Scientist: The target is LYR motif-containing protein 2 from Agaricomycetes, possibly just one domain of it, and the binder is a 125-residue nanobody.

Target sequence: MLTLQHFVLRTKALNMYRAAIRTSKGIPDPTARRETIAWIRTEFEQAGQLEDIDAIKSRLSSLRRDLKEILPSFGLTSSKSDHP

Starting nanobody: QVQLQESGGGLVQPGGSLRLSCAASGLTLSRKAVGWFRQAPGKEREFVAMISRSGDDTDYADSVKGRFTISRDNGKNTVYLQMDSLKPEDTAVYYCAAGRDVGPLSKFPQYYSSWGQGTQVTVSS

Predicted starting complex, target first:
Amino acid sequence: MLTLQHFVLRTKALNMYRAAIRTSKGIPDPTARRETIAWIRTEFEQAGQLEDIDAIKSRLSSLRRDLKEILPSFGLTSSKSDHP
Amino acid sequence: QVQLQESGGGLVQPGGSLRLSCAASGLTLSRKAVGWFRQAPGKEREFVAMISRSGDDTDYADSVKGRFTISRDNGKNTVYLQMDSLKPEDTAVYYCAAGRDVGPLSKFPQYYSSWGQGTQVTVSS
């Protein structure tokens, strides 16, 4: 059932996830840091349950926008992770 | 330019009510999560209430549940905080804030990009 597109999107999602977690460790407030990491984990777990390619693309695009807003330095590191 | 303006603060006796308003210019509140925060002298700013972009989801601090109600009027680009059964411990400067709707993270002030100047609420006999 996995296609090349699924593999590419899964790799993109894992790279986004790792960058988001790394960026979140810099949050000074421990409570906000912990809850932000938990939110990120939940969002990417939900995205990982999607099977429809267009749904996956849409969810990852929305997540990227959210992450750039709440984690300002995220966009600086994530742009290079789009290589297939 | 983005401006949020709070109004409706004042002096009220314990058990009384106030309605705070947060009016926006330069941004559309119906596209934002909106929160109310408060800061008493010598204390950290604390979360009071938030309303989601859609208006379907609201959240409140435990200390105000059942007494405060957040609502929005998109036609007036305004969000309200109805405060009933006020107590002396509710005395604070109240701030409204707007930002991207990030669900449960909207209780943290760092995720709000626009802030008002604050309005004083004093509950005193």

Numbering runs sequentially along each chain, with no antibody scheme. Where is the site?

Colleague: It comprises the target's helical residues T31, A32, E35, T36, W39, D66, E69 and I70, plus I27, D29 and L71 in loops. Every structure and binding outcome here is computed, not measured. Each mutant is compared with the parent, the best design so far.

Scientist: Does F108M, in the nanobody's CDR3, weaken predicted binding?

Colleague: Yes, it does. A flexible side chain replaces an aromatic ring, but neither design has a reliable placement on the target, so contacts cannot explain the loss.

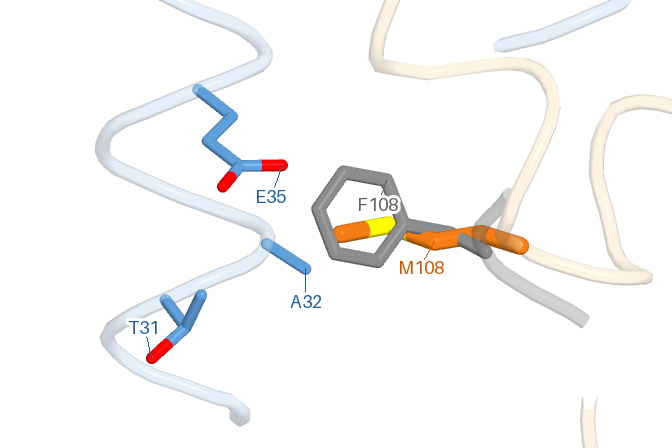
F108M near the target's T31, A32 and E35, with the old side chain gray, the new one orange and target residues blue. Here and below, any dashes link polar atoms that lie close in one sampled model; the text goes by what most predictions agree on, which may be fewer bonds.

Scientist: Is F108M with Y111M predicted to bind less well than the parent?

Colleague: Yes, weaker binding is predicted. Two CDR3 aromatics become methionines, and the binding geometry remains too uncertain to say why that hurts.

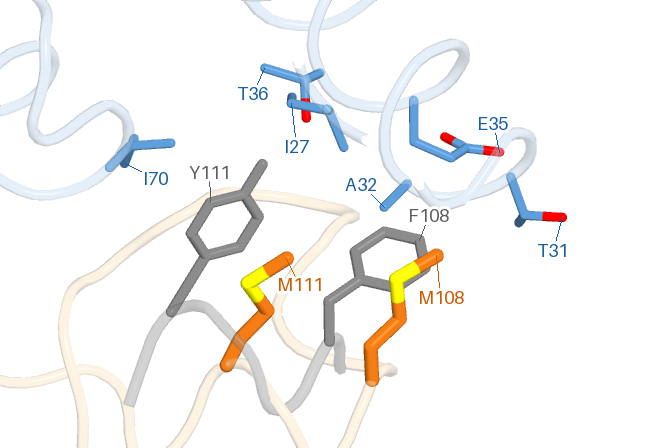
F108M and Y111M with the target's I27, T31, A32, E35, T36 and I70.

Scientist: How should L105Q with K107R be ranked?

Colleague: Below the parent in predicted binding. One CDR3 position turns polar and the other keeps its positive charge. Without a trustworthy model of the complex, neither mutation can be singled out.

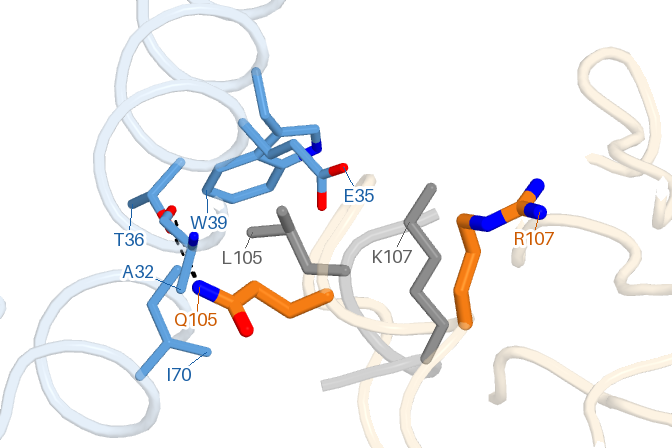
L105Q and K107R with the target's A32, E35, T36, W39 and I70.

Scientist: Is the S106L mutant predicted to be a stronger binder?

Colleague: Yes, far stronger, and it becomes the parent. The nanobody now has a credible position on the target, yet L106 makes no consistent contact with it. Leucine may favor a useful CDR3 shape, but the contacts don't show that.

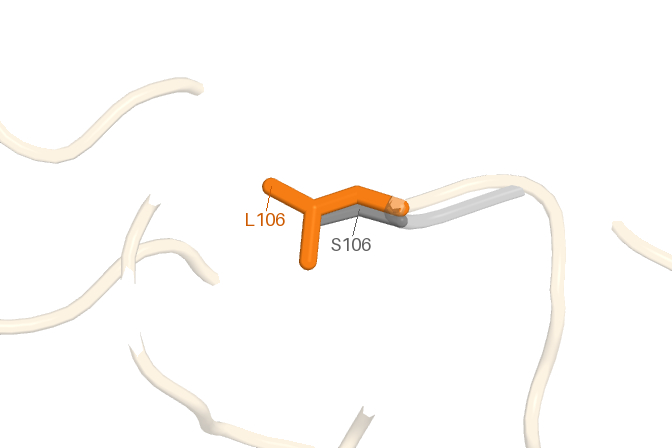
S106L, with no target residue close enough to be drawn.

Scientist: Would ordering R100P be expected to give me a better binder than I have now?

Colleague: Yes, a much better one by prediction, so we keep it. In CDR3, R100 forms a salt bridge with the target's D66 and lies against E69, but also crowds the like-charged R65. Proline touches only E69. Removing the repulsion, and perhaps stiffening the loop, seems to outweigh the lost salt bridge.

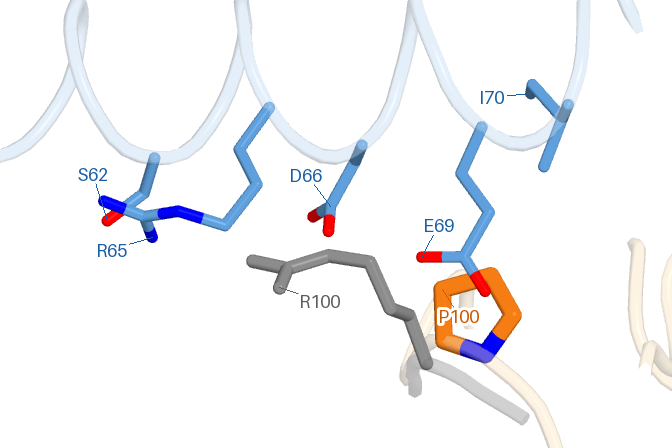
R100P with the target's S62, R65, D66, E69 and I70.

Scientist: Does K107R on its own weaken modelled binding?

Colleague: Yes, it does. K107 makes a salt bridge with the target's E35, whereas arginine finds no lasting partner. The charge is unchanged, so the longer side chain and broader tip probably fit less well.

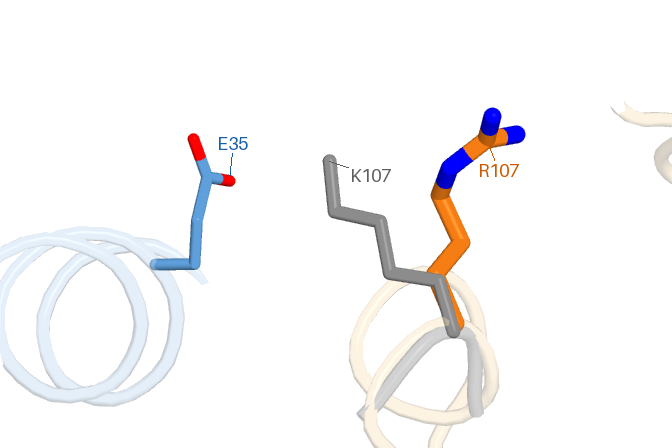
K107R with the target's E35.

Scientist: Would the Q110F mutant be expected to bind less well?

Colleague: Yes, much weaker binding is expected. Q110, in CDR3, only grazes the target's A32, and with phenylalanine there the complex can no longer be modelled reliably. The ring may lack room in this parent.

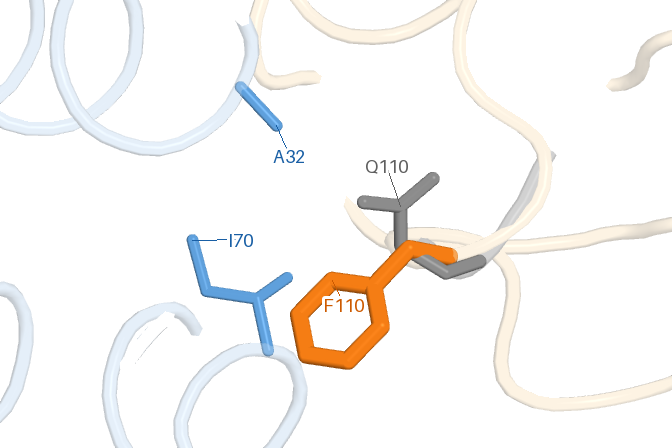
Q110F with the target's A32 and I70.

Scientist: How should Q110F together with Y111V be ranked?

Colleague: Above the parent in predicted binding, and both mutations carry forward. F110 now rests against the target's hydrophobic I27 and A32. V111 gives up tyrosine's hydrogen bond to T36 but still touches I70. The nanobody's P100 gains contact with D66 and I70, and its S113 with E69.

Since Q110F alone does so poorly, shrinking residue 111 plausibly makes room for the ring. We have no mutant with Y111V alone to show its separate worth.

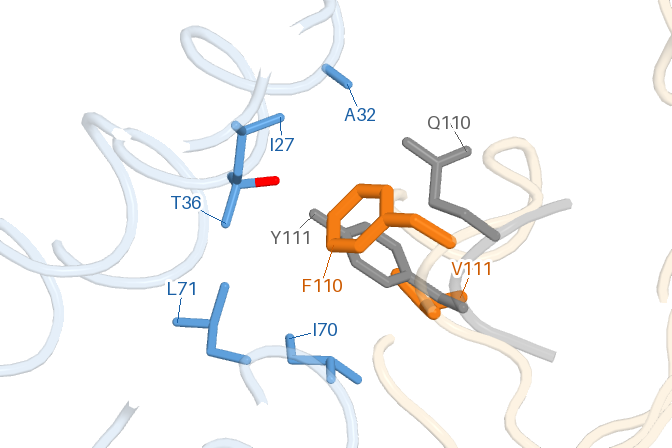
Q110F and Y111V with the target's I27, A32, T36, I70 and L71.

Scientist: Is L105R predicted to be a stronger binder?

Colleague: No, far weaker. L105 nestles against the target's E35, T36 and W39, while the arginine mutant has no dependable binding position. Despite the nearby glutamate, this spot seems to suit a compact hydrophobic group better than a long charged one.

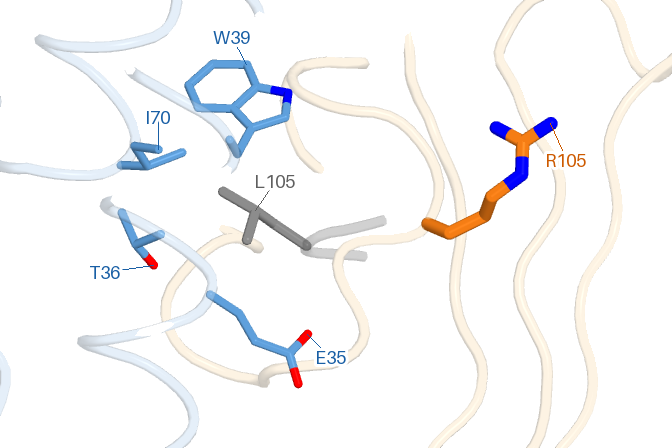
L105R laid onto the parent's pose, with the target's E35, T36, W39 and I70.

Scientist: Would ordering V102T with F110W give me a better predicted binder?

Colleague: No, a much worse one is expected. V102, in CDR3, touches the target's W39, D66 and I70, and its backbone hydrogen-bonds to W39. The more polar threonine retains only the packing with W39 and I70. W110 keeps A32 but loses I27. The nanobody's P104 also parts from W39, and its F108 from T31. This mutant alone cannot apportion the blame.

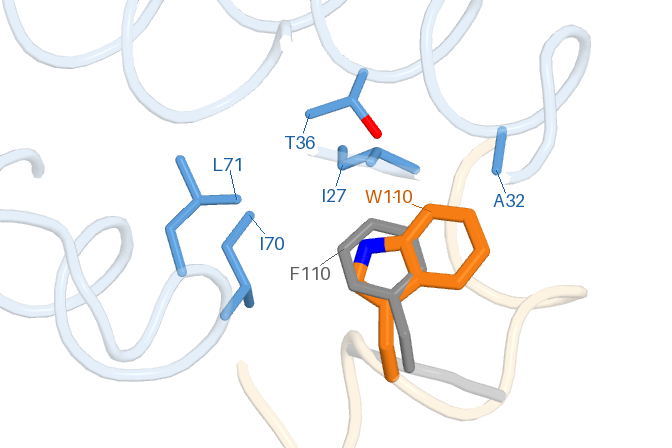
F110W in the double mutant, with the target's I27, A32, T36, I70 and L71.

Scientist: Does L105F weaken predicted binding?

Colleague: Yes, greatly. Leucine's fit against the target's E35, T36 and W39 gives way to an uncertain complex. Phenylalanine is hydrophobic too, so taken with the arginine result, this suggests that size and shape matter here.

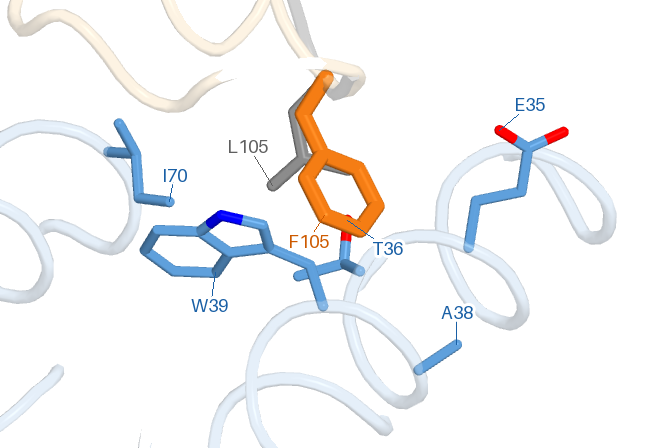
L105F laid onto the parent's pose, with the target's E35, T36, A38, W39 and I70.

Scientist: Is F110W alone predicted to bind less well?

Colleague: Yes, far weaker binding is predicted. Tryptophan keeps the target's A32 but trades I27 for I70, and the nanobody's S113 no longer lies snugly against E69. The larger ring apparently sits differently. It is enough to cause a large loss, which leaves the effect of V102T unresolved.

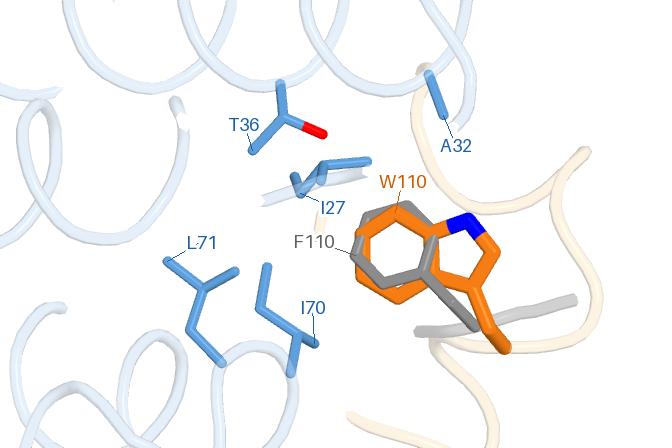
F110W with the target's I27, A32, T36, I70 and L71.

Scientist: How should K32R, in the nanobody's CDR1, be ranked?

Colleague: Level with the parent in predicted binding, so the parent stays. Both lysine and arginine form a salt bridge with the target's E69. Unlike position 107, this one seems to accept either.

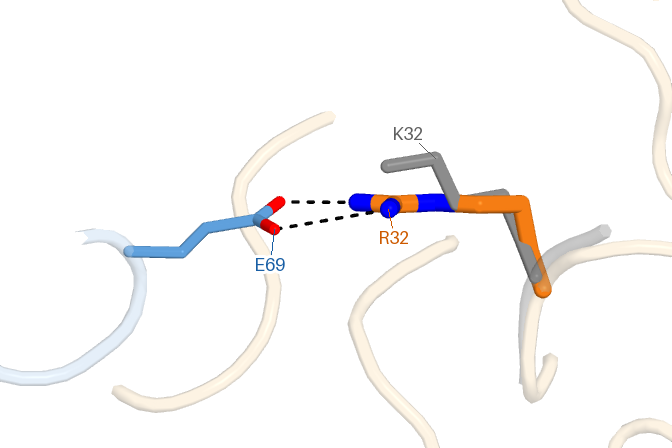
K32R with the target's E69.

Scientist: Is F108W with S113Q predicted to be a stronger binder?

Colleague: No, about equivalent, and neither mutation is kept. W108 preserves phenylalanine's contacts with the target's T31, A32 and E35, reaches D29 and adds a hydrogen bond to E35. Q113, like serine, touches and hydrogen-bonds to E69, now through that residue's backbone. Meanwhile the nanobody's F110 loses A32, so gains and losses may cancel.

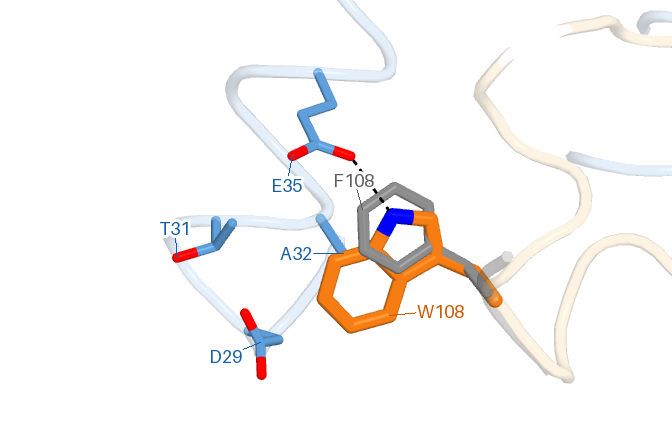
F108W in the double mutant, with the target's D29, T31, A32 and E35.

Scientist: Going by the predictions, would ordering P100N give me a better binder?

Colleague: No, an equivalent one is expected, so proline stays. Proline lies against the target's D66, E69 and I70. Asparagine still touches E69, and hydrogen-bonds to D66 and, through its own backbone, to E69. However, the nanobody's K32 loses its salt bridge to E69, and S113 its hydrogen bond. It looks like an even trade.

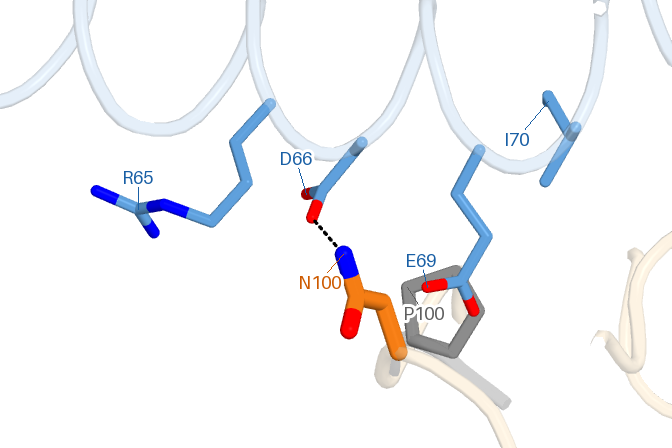
P100N with the target's R65, D66, E69 and I70.

Scientist: Does P100D weaken predicted binding?

Colleague: Yes, severely. Aspartate touches the target's D66 and E69 but not I70, and puts a negative charge beside both acids. It makes a backbone hydrogen bond to E69, and the nanobody's K32 loses its salt bridge. The similarly sized asparagine shares those last two changes without an overall penalty, so repulsion is the likely cause.

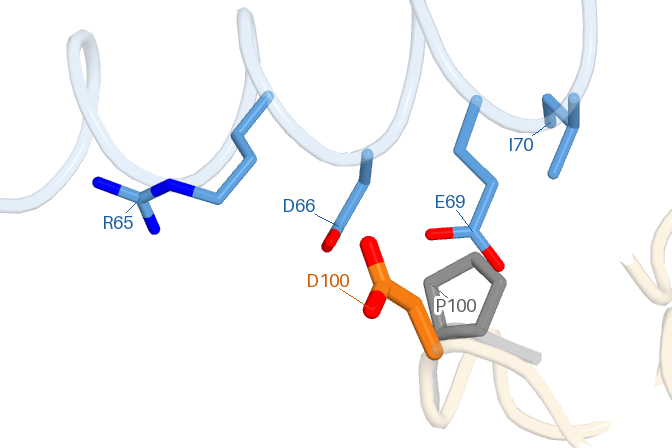
P100D with the target's R65, D66, E69 and I70.

Scientist: Which design is best overall?

Colleague: The one carrying R100P, S106L, Q110F and Y111V. It is predicted to bind far better than the start, and its interface is modelled with confidence.

Final nanobody: QVQLQESGGGLVQPGGSLRLSCAASGLTLSRKAVGWFRQAPGKEREFVAMISRSGDDTDYADSVKGRFTISRDNGKNTVYLQMDSLKPEDTAVYYCAAGPDVGPLLKFPFVYSSWGQGTQVTVSS

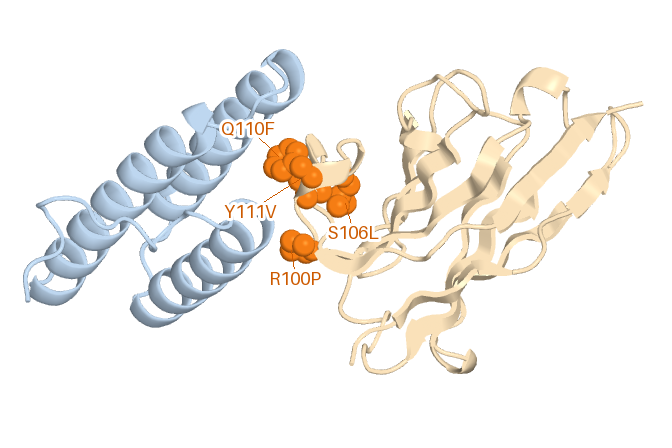
The whole final complex, with the target pale blue, the nanobody pale orange and side chains that differ from the start as orange spheres.

Scientist: So what does this target want from a binder?

Colleague: The predictions favor a largely hydrophobic CDR3 with well-fitted side chains. The nanobody's V102, P104 and L105 gather at the target's W39, F108 covers T31, A32 and E35, and F110 meets I27 and A32, paired with a small V111 against I70. Leucine is favored over serine at 106, despite making no steady contact.

Around these, the target's acids take polar partners: K107 for E35, and S113 plus lysine or arginine at nanobody position 32 for E69. Position 100, near both acidic and basic target residues, does best uncharged, as proline or asparagine.

The predictions argue against arginine or aspartate at 100, arginine or phenylalanine at 105, arginine at 107, tryptophan at 110, and phenylalanine at 110 while tyrosine remains at 111.